# Shaping a nanobody against ribosomal protein L9

An arginine projects from a helix of the target, Mycoplasmoides 50S ribosomal protein L9, offering a binder both a charged tip and a long, greasy stem. Leucines and aspartates share its helix, with a strand and loops nearby.

Target sequence: MKVFLLEDVVKVGKKHQVVEVKDGFAKNFLFAKKLALIYSEKNKSKIDKILLNVLTKRDEDLLALNLLKQTLDKLQLVFYLKYNETNHKEYHRISHHHIIKELKEKHQLELSKYAFKDRQTFGIGAHQVKIYLTKDVVATLNFTVQASK

Starting nanobody: QVQLVESGGGSVQAGGSLRLSCAASGRTSSILAMAWFRQAPGKERENVAVIIRAGDSTYYAESVKGRFTISRDNAKNTVYLQMNSLKPEDTAVYYCAALAGSDDDDDDDDTYLYWGQGTQVTVSS

Backbone model:
């Protein structure tokens, strides 16, 4: 019988695909575990609504991500480091963790640590960093690091 | 990854017709549905039509029912929007979109909405 998958099922198919399976497998496993719906004329409207709702939600998510990108692109952050004047050595460098914390605490913007590629630290000066909100939505954050005595 | 390229936009007089095309490439086997959206100046983007890969079901915004037809050519991985009886209110940038799942990825966010660059449709009175 044909079934619409509600979740990924190993060796059967991916979430939201319509696949052909044996009747016993569908009845005794897929339907019992709520992993699929029977693909029939009675269920067609329900199945189509699931996909239409996902499409609408992904569009709304994309709009929100683009607004977040615009907000991040416009920011100009300032960080302060203690600087050792004797040896010209910075006591601490700014990392992605400091950036995430600043955005969360002062700008109410929550980012995953996975939004930053390459482990990088930043000393005194002006910097740019790429923030990967998705593979295709990438913000550029501008910031400066200044000495604090 | 899915790449989408729209074509067929342009200018037409009210009452006229246009046919938009959207060619898909890349991981096209992961596509679950294709859609057309449009955005008029100063308005939010809106869904216009959807074609679902399984069973070729079609859905339309109320504003375009009876005038627009979405269709698919499986051999060319191409979706069309036939737009008839065009009105000045149909003036917008039209975007092709594809809802696609992952083939072999462990990523829990396995459905993604891919967008084309858009094509301008202008309907003059």
């Amino acid at each position: 019988m044909k079934v619409f998958l509600l979740e990924d099922v190993v060796k059967v198919g991916k979430k939201h695909q319509v696949v052909e399976v044996k009747d016993g497998f569908a009845k005794n496993f897929l339907f019992a575990k709520k992993l699929a719906l029977i693909y029939s004329e009675k269920n067609k409207s329900k199945i189509d609504k699931i996909l239409l709702n996902v499409l609408t939600k992904r569009d709304e998510d994309l709009l929100a991500l683009n607004l977040l990108k615009q907000t991040l692109d416009k920011l100009q952050l300032v960080f302060y480091l203690k600087y050792n004047e004797t040896n010209h050595k910075e006591y601490h460098r700014i990392s992605h963790h400091h950036i995430i914390k600043e955005l969360k605490e002062k700008h109410q913007l929550e980012l995953s640590k996975y939004a930053f590629k390459d482990r990088q630290t930043f000393g005194i000066g002006a910097h740019q960093v790429k923030i990967y909100l998705t593979k295709d939505v990438v913000a550029t954050l501008n910031f400066t690091v200044q000495a604090s005595k | 990854q899915v790449q989408l390229v729209e074509s067929g936009g342009g200018s037409v007089q009210a009452g006229g017709s246009l046919r938009l095309s959207c060619a898909a490439s890349g991981r096209t086997s992961s596509i679950l549905a294709m859609a057309w959206f449009r955005q008029a100046p100063g308005k939010e983007r809106e869904n216009v039509a959807v074609i679902i890969r399984a069973g070729d079901s079609t859905y339309y915004a109320e504003s375009v029912k009876g005038r627009f037809t979405i269709s698919r050519d499986n051999a060319k991985n191409t979706v069309y929007l036939q737009m008839n009886s065009l009105k000045p209110e149909d003036t917008a940038v039209y975007y092709c979109a594809a809802l696609a799942g992952s083939d072999d990825d462990d990523d829990d966010d396995d459905t993604y909405l891919y967008w084309g660059q858009g094509t301008q449709v202008t309907v003059s009175s």

All structures and binding outcomes here come from computation, and none is measured. Residues are numbered sequentially along each chain, not by an antibody convention.

## 1. Glutamine at position 59

Glutamine in place of the binder's Tyr59 is predicted to leave it far less able to bind. In CDR2, the tyrosine hydrogen-bonds to target Asp48 and rests against Asp48 and Leu52. The variant has no reliable pose, but glutamine, although it can hydrogen-bond, presumably cannot replace the ring's packing. Tyrosine stays.

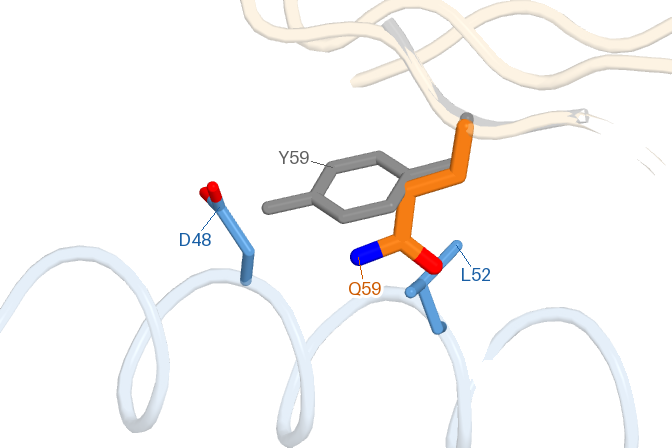
Glutamine (orange) in place of Tyr59 (gray), overlaid on the earlier pose, with target Asp48 and Leu52 in blue. In every panel, a dashed line is a polar contact in that particular model; the description keeps to bonds found in a majority of the models.

## 2. Asparagine at position 32

For asparagine in place of the binder's Leu32, the prediction is essentially unchanged affinity. This CDR1 leucine touches target His16, Gln17 and Leu51, whereas asparagine meets target Thr56 in a different binding pose. Because the binder moves, the tie says little about polarity in the original spot. Leucine is kept.

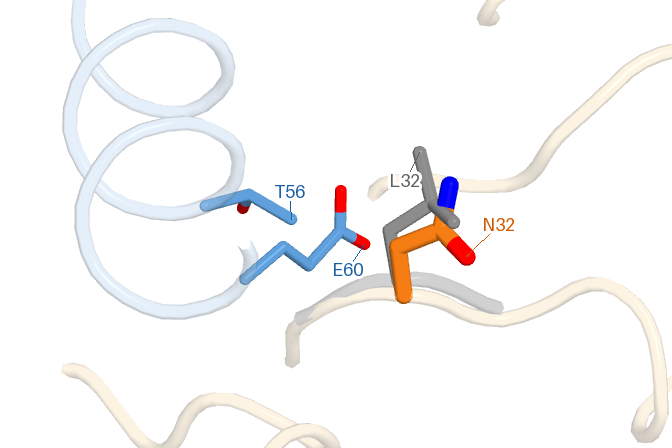
Asparagine in place of Leu32, with the old binder overlaid on the new pose, beside target Thr56 and Glu60.

## 3. Glutamine at position 113

Glutamine in place of the binder's Leu113 gives a large computed advantage to the best design so far, which stands. This CDR3 leucine lies against target Arg58 and Asp59, and the variant cannot be placed with confidence. Even charged residues have hydrocarbon portions, which leucine probably covers better than a polar amide does.

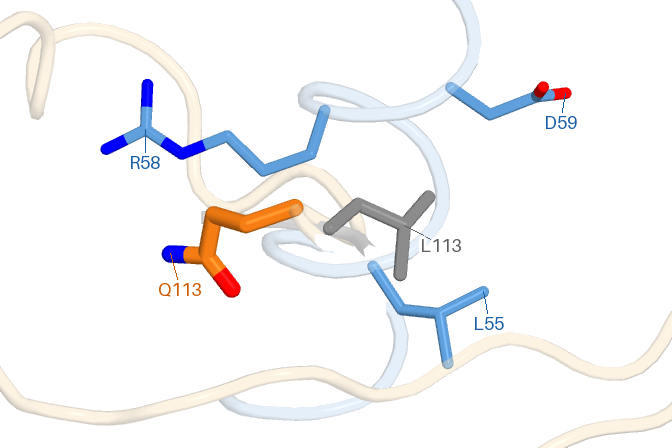
Glutamine in place of Leu113, overlaid on the earlier pose, with target Leu55, Arg58 and Asp59.

## 4. Tryptophan at position 59

It would seem that tryptophan in place of the binder's Tyr59 leaves predicted affinity much lower, so it is dropped. No dependable pose emerges. Aromatic character alone appears insufficient: the larger ring lacks the hydroxyl that reaches target Asp48 and may fit poorly against Leu52.

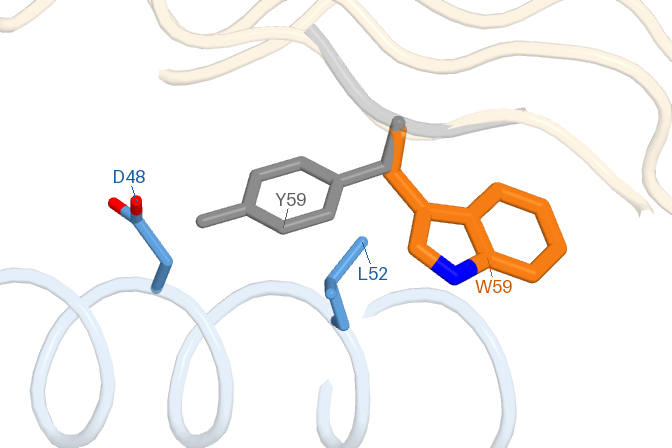
Tryptophan in place of Tyr59, overlaid on the earlier pose, with target Asp48 and Leu52.

## 5. Valine at 54, isoleucine at 113

Valine in place of the binder's Ala54, with isoleucine in place of Leu113, seems to diminish modelled affinity. Ala54, in CDR2, touches target Val18 and makes a backbone hydrogen bond to Tyr39, while the leucine covers target Arg58 and Asp59. Both replacements branch near the backbone and could crowd these contacts, but the pose is uncertain and neither is tested alone. Neither is retained.

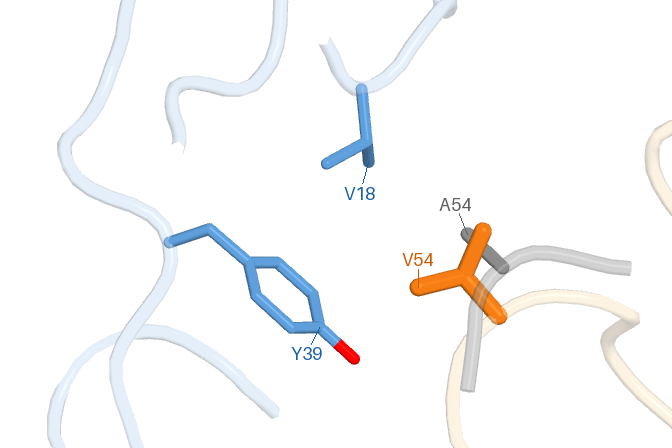
Valine in place of Ala54, with target Val18 and Tyr39.

## 6. Valine at 52, glutamate at 113

With valine in place of Ile52 and glutamate in place of Leu113, the nanobody is expected to bind far more poorly than the best design so far. Its pose is unresolved. Valine may shorten CDR2's reach toward target Asp48 and Leu51, while glutamate may be repelled by target Asp59 despite the neighbouring Arg58. Either could be responsible, and both are discarded.

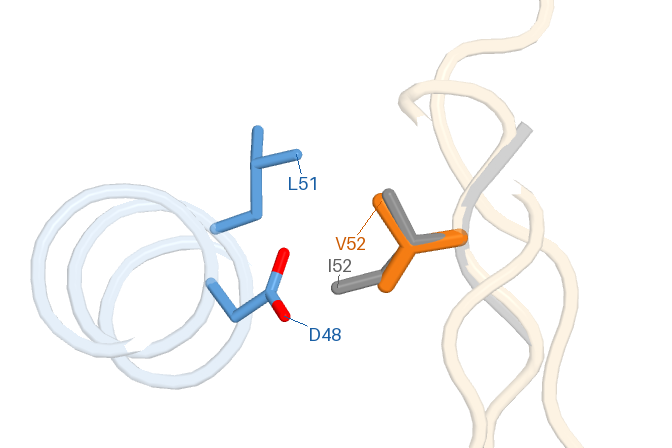
Valine in place of Ile52, overlaid on the earlier pose, with target Asp48 and Leu51.

## 7. Serine at 59, isoleucine at 113

Serine in place of Tyr59, with isoleucine in place of Leu113, is predicted to leave the binder much less able to bind, with no clear pose. Serine is probably too short to span target Asp48 and Leu52, and isoleucine reshapes the surface facing target Arg58 and Asp59. Their effects cannot be separated, and the starting design stands.

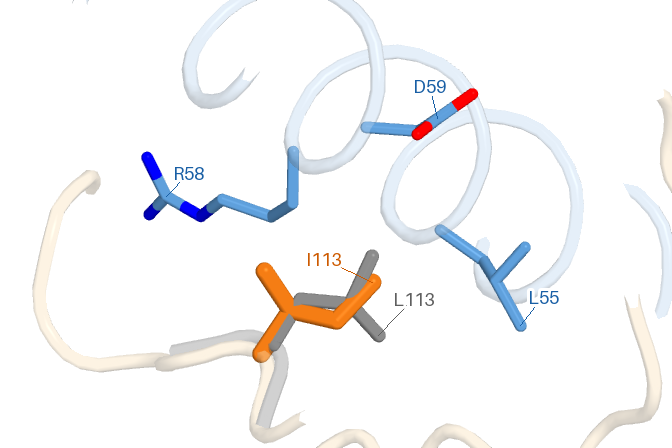
Isoleucine in place of Leu113, overlaid on the earlier pose, with target Leu55, Arg58 and Asp59.

## 8. Serine at position 55

For serine in place of the binder's Gly55, the predicted outcome is a gain of affinity. The CDR2 glycine only grazes target Tyr39, whereas serine leans on target Lys44 and hydrogen-bonds to Asp48. Its hydroxyl plausibly helps by joining those of binder Ser57 and Tyr59 around that carboxylate. Elsewhere, binder Tyr112 gains a hydrogen bond to target Asp136. This variant becomes the best design so far.

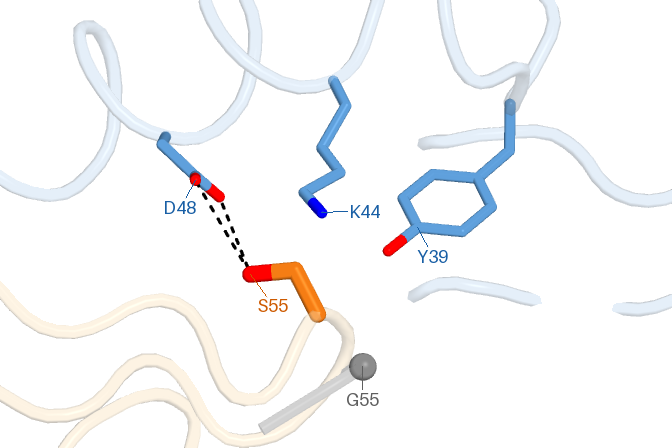
Serine in place of Gly55, with target Tyr39, Lys44 and Asp48.

## 9. Leucine at position 111

Leucine in place of the binder's Thr111 leaves the computed advantage heavily with the best design so far. The CDR3 threonine hydrogen-bonds to target His16, touches Val54 and makes a backbone hydrogen bond to Arg58. Leucine yields no trustworthy pose, perhaps because it removes the hydroxyl and adds bulk. Threonine stays.

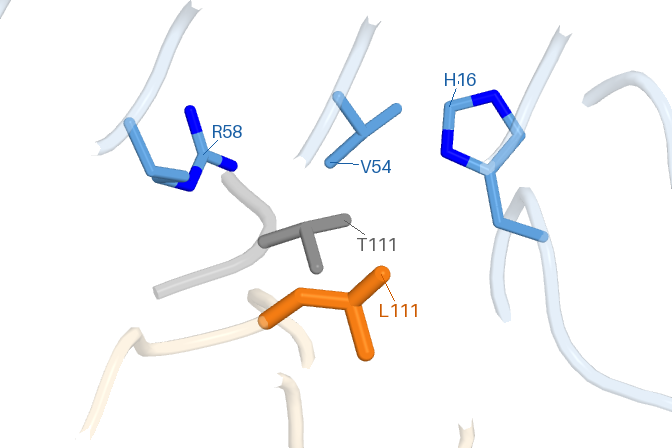
Leucine in place of Thr111, with target His16, Val54 and Arg58.

## 10. Isoleucine at position 32

It would seem that isoleucine in place of the binder's Leu32 leaves predicted affinity about where it was. Isoleucine keeps contact with target His16 and Leu51 but loses Gln17. Binder Ala54 gains packing against target Tyr39, and binder Asp110 gains salt bridges to target Lys15 and Arg58. These additions bring no evident benefit, and the mutation is not carried forward.

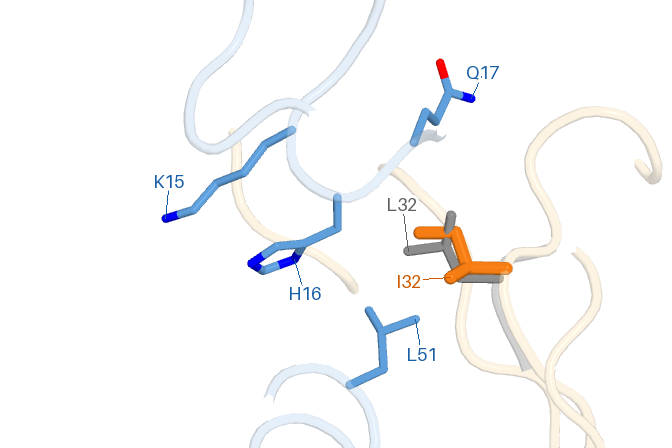
Isoleucine in place of Leu32, with target Lys15, His16, Gln17 and Leu51.

## 11. Phenylalanine at 50, tryptophan at 57

Phenylalanine in place of the binder's Val50, with tryptophan in place of Ser57, seems to diminish modelled affinity sharply. In CDR2, the valine nestles against target Leu52 and Leu55, and the serine hydrogen-bonds to target Asp48. The variant finds no convincing pose, suggesting that one or both rings are too bulky. Neither is kept.

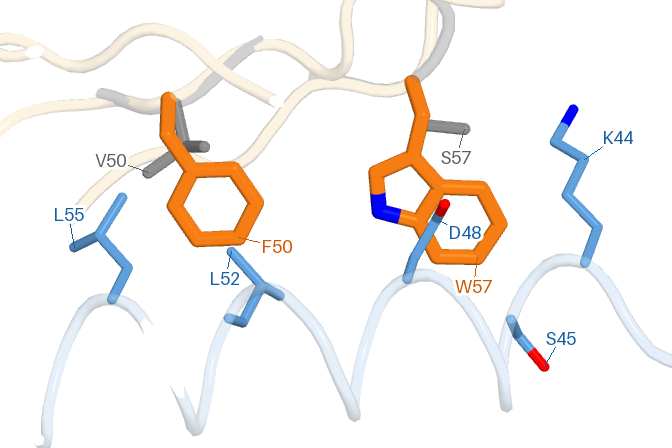
Tryptophan in place of Ser57 and phenylalanine in place of Val50, overlaid on the earlier pose, with target Lys44, Ser45, Asp48, Leu52 and Leu55.

## 12. Aspartate at 55, serine at 113

With aspartate in place of Ser55 and serine in place of Leu113, the nanobody is expected to be a far poorer binder. Its pose is uncertain. Aspartate would put negative charge where a hydroxyl bonds to target Asp48, and serine would cover less of target Arg58 and Asp59. Both are plausible causes, and both are dropped.

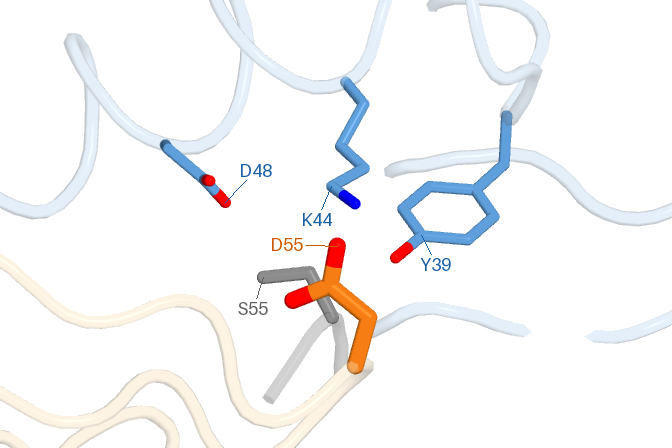
Aspartate in place of Ser55, overlaid on the earlier pose, with target Tyr39, Lys44 and Asp48.

## 13. Valine at 59, tyrosine at 109

Valine in place of Tyr59, with tyrosine in place of Asp109, is predicted to leave the binder far less able to bind. Valine cannot reproduce the hydrogen bond to target Asp48, and removing the CDR3 aspartate forfeits a salt bridge to target Lys15. No reliable pose emerges, and either loss may matter. The pair is set aside.

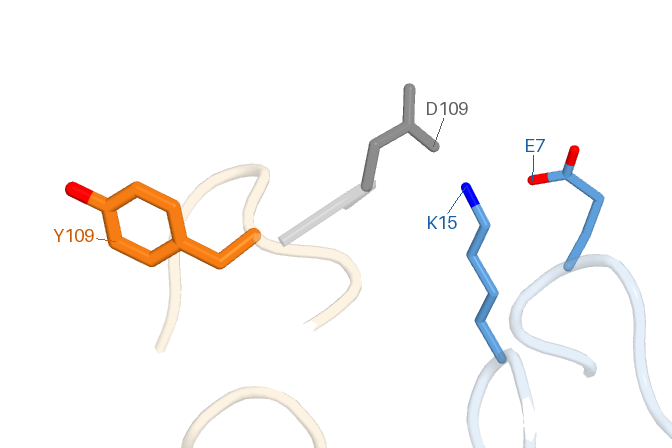
Tyrosine in place of Asp109, overlaid on the earlier pose, with target Glu7 and Lys15.

## 14. Alanine at position 99

For alanine in place of the binder's Leu99, the prediction is a large loss of affinity. This CDR3 leucine sits against target Val54 and Leu55. The variant has no settled pose, and a methyl group probably leaves this hydrophobic patch poorly covered. Leucine remains.

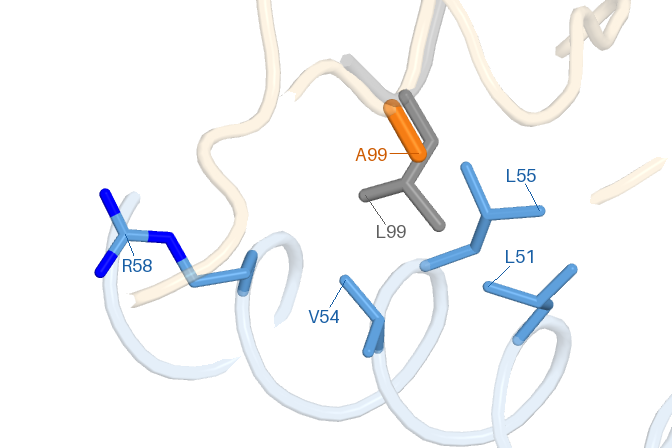
Alanine in place of Leu99, with target Leu51, Val54, Leu55 and Arg58.

## 15. Isoleucine at 33, leucine at 101

With isoleucine in place of the binder's Ala33 and leucine in place of Gly101, the computed binding advantage goes to the variant. Neither old residue contacts the target steadily. Now Ile33 in CDR1 meets target Leu51 and Leu55, and Leu101 in CDR3 meets target Gln17.

Binder Ala54 and Leu99 gain packing against target Tyr39 and Arg58, respectively, and binder Ser102 gains a backbone hydrogen bond to target Lys14. Binder Leu32 and Ile52 lose touch with target Leu51. Filling unused space plausibly explains the gain, though neither mutation can be credited alone. Both are kept.

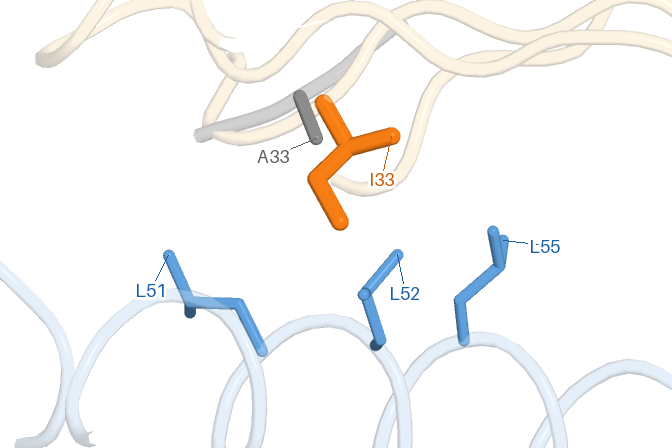
Isoleucine in place of Ala33, with target Leu51, Leu52 and Leu55.

## What this target wants

The best design overall carries Ile33, Ser55 and Leu101. It is predicted to bind far better than the starting nanobody, with moderate confidence in the modelled interface.

Final sequence: QVQLVESGGGSVQAGGSLRLSCAASGRTSSILIMAWFRQAPGKERENVAVIIRASDSTYYAESVKGRFTISRDNAKNTVYLQMNSLKPEDTAVYYCAALALSDDDDDDDDTYLYWGQGTQVTVSS

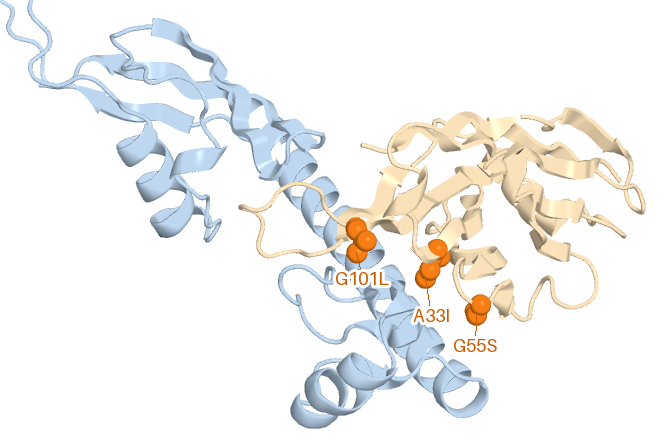
The final complex, with the target pale blue, the binder pale orange and side chains that differ from the start as orange spheres.

The predictions favor hydrophobic cover along the target helix from Leu51 to Asp59. Binder Leu99 and Leu113 have the clearest support, accompanied by Ile33, Val50 and framework Phe37. Binder Leu101 extends the packing to target Gln17, while binder Arg45 and Asp110 pair with target Asp59 and Arg58, respectively.

They also favor hydroxyls around target Asp48, supplied by small serines at binder positions 55 and 57 and tyrosine at 59. Threonine is preferred to leucine at binder position 111, whereas position 32 appears more forgiving.

The predictions argue against replacing the binder's Tyr59, shrinking Leu99 or making Leu113 polar. Large rings at 50 and 57 and negative charge at 55 also look unfavorable, although that evidence comes only from paired mutations.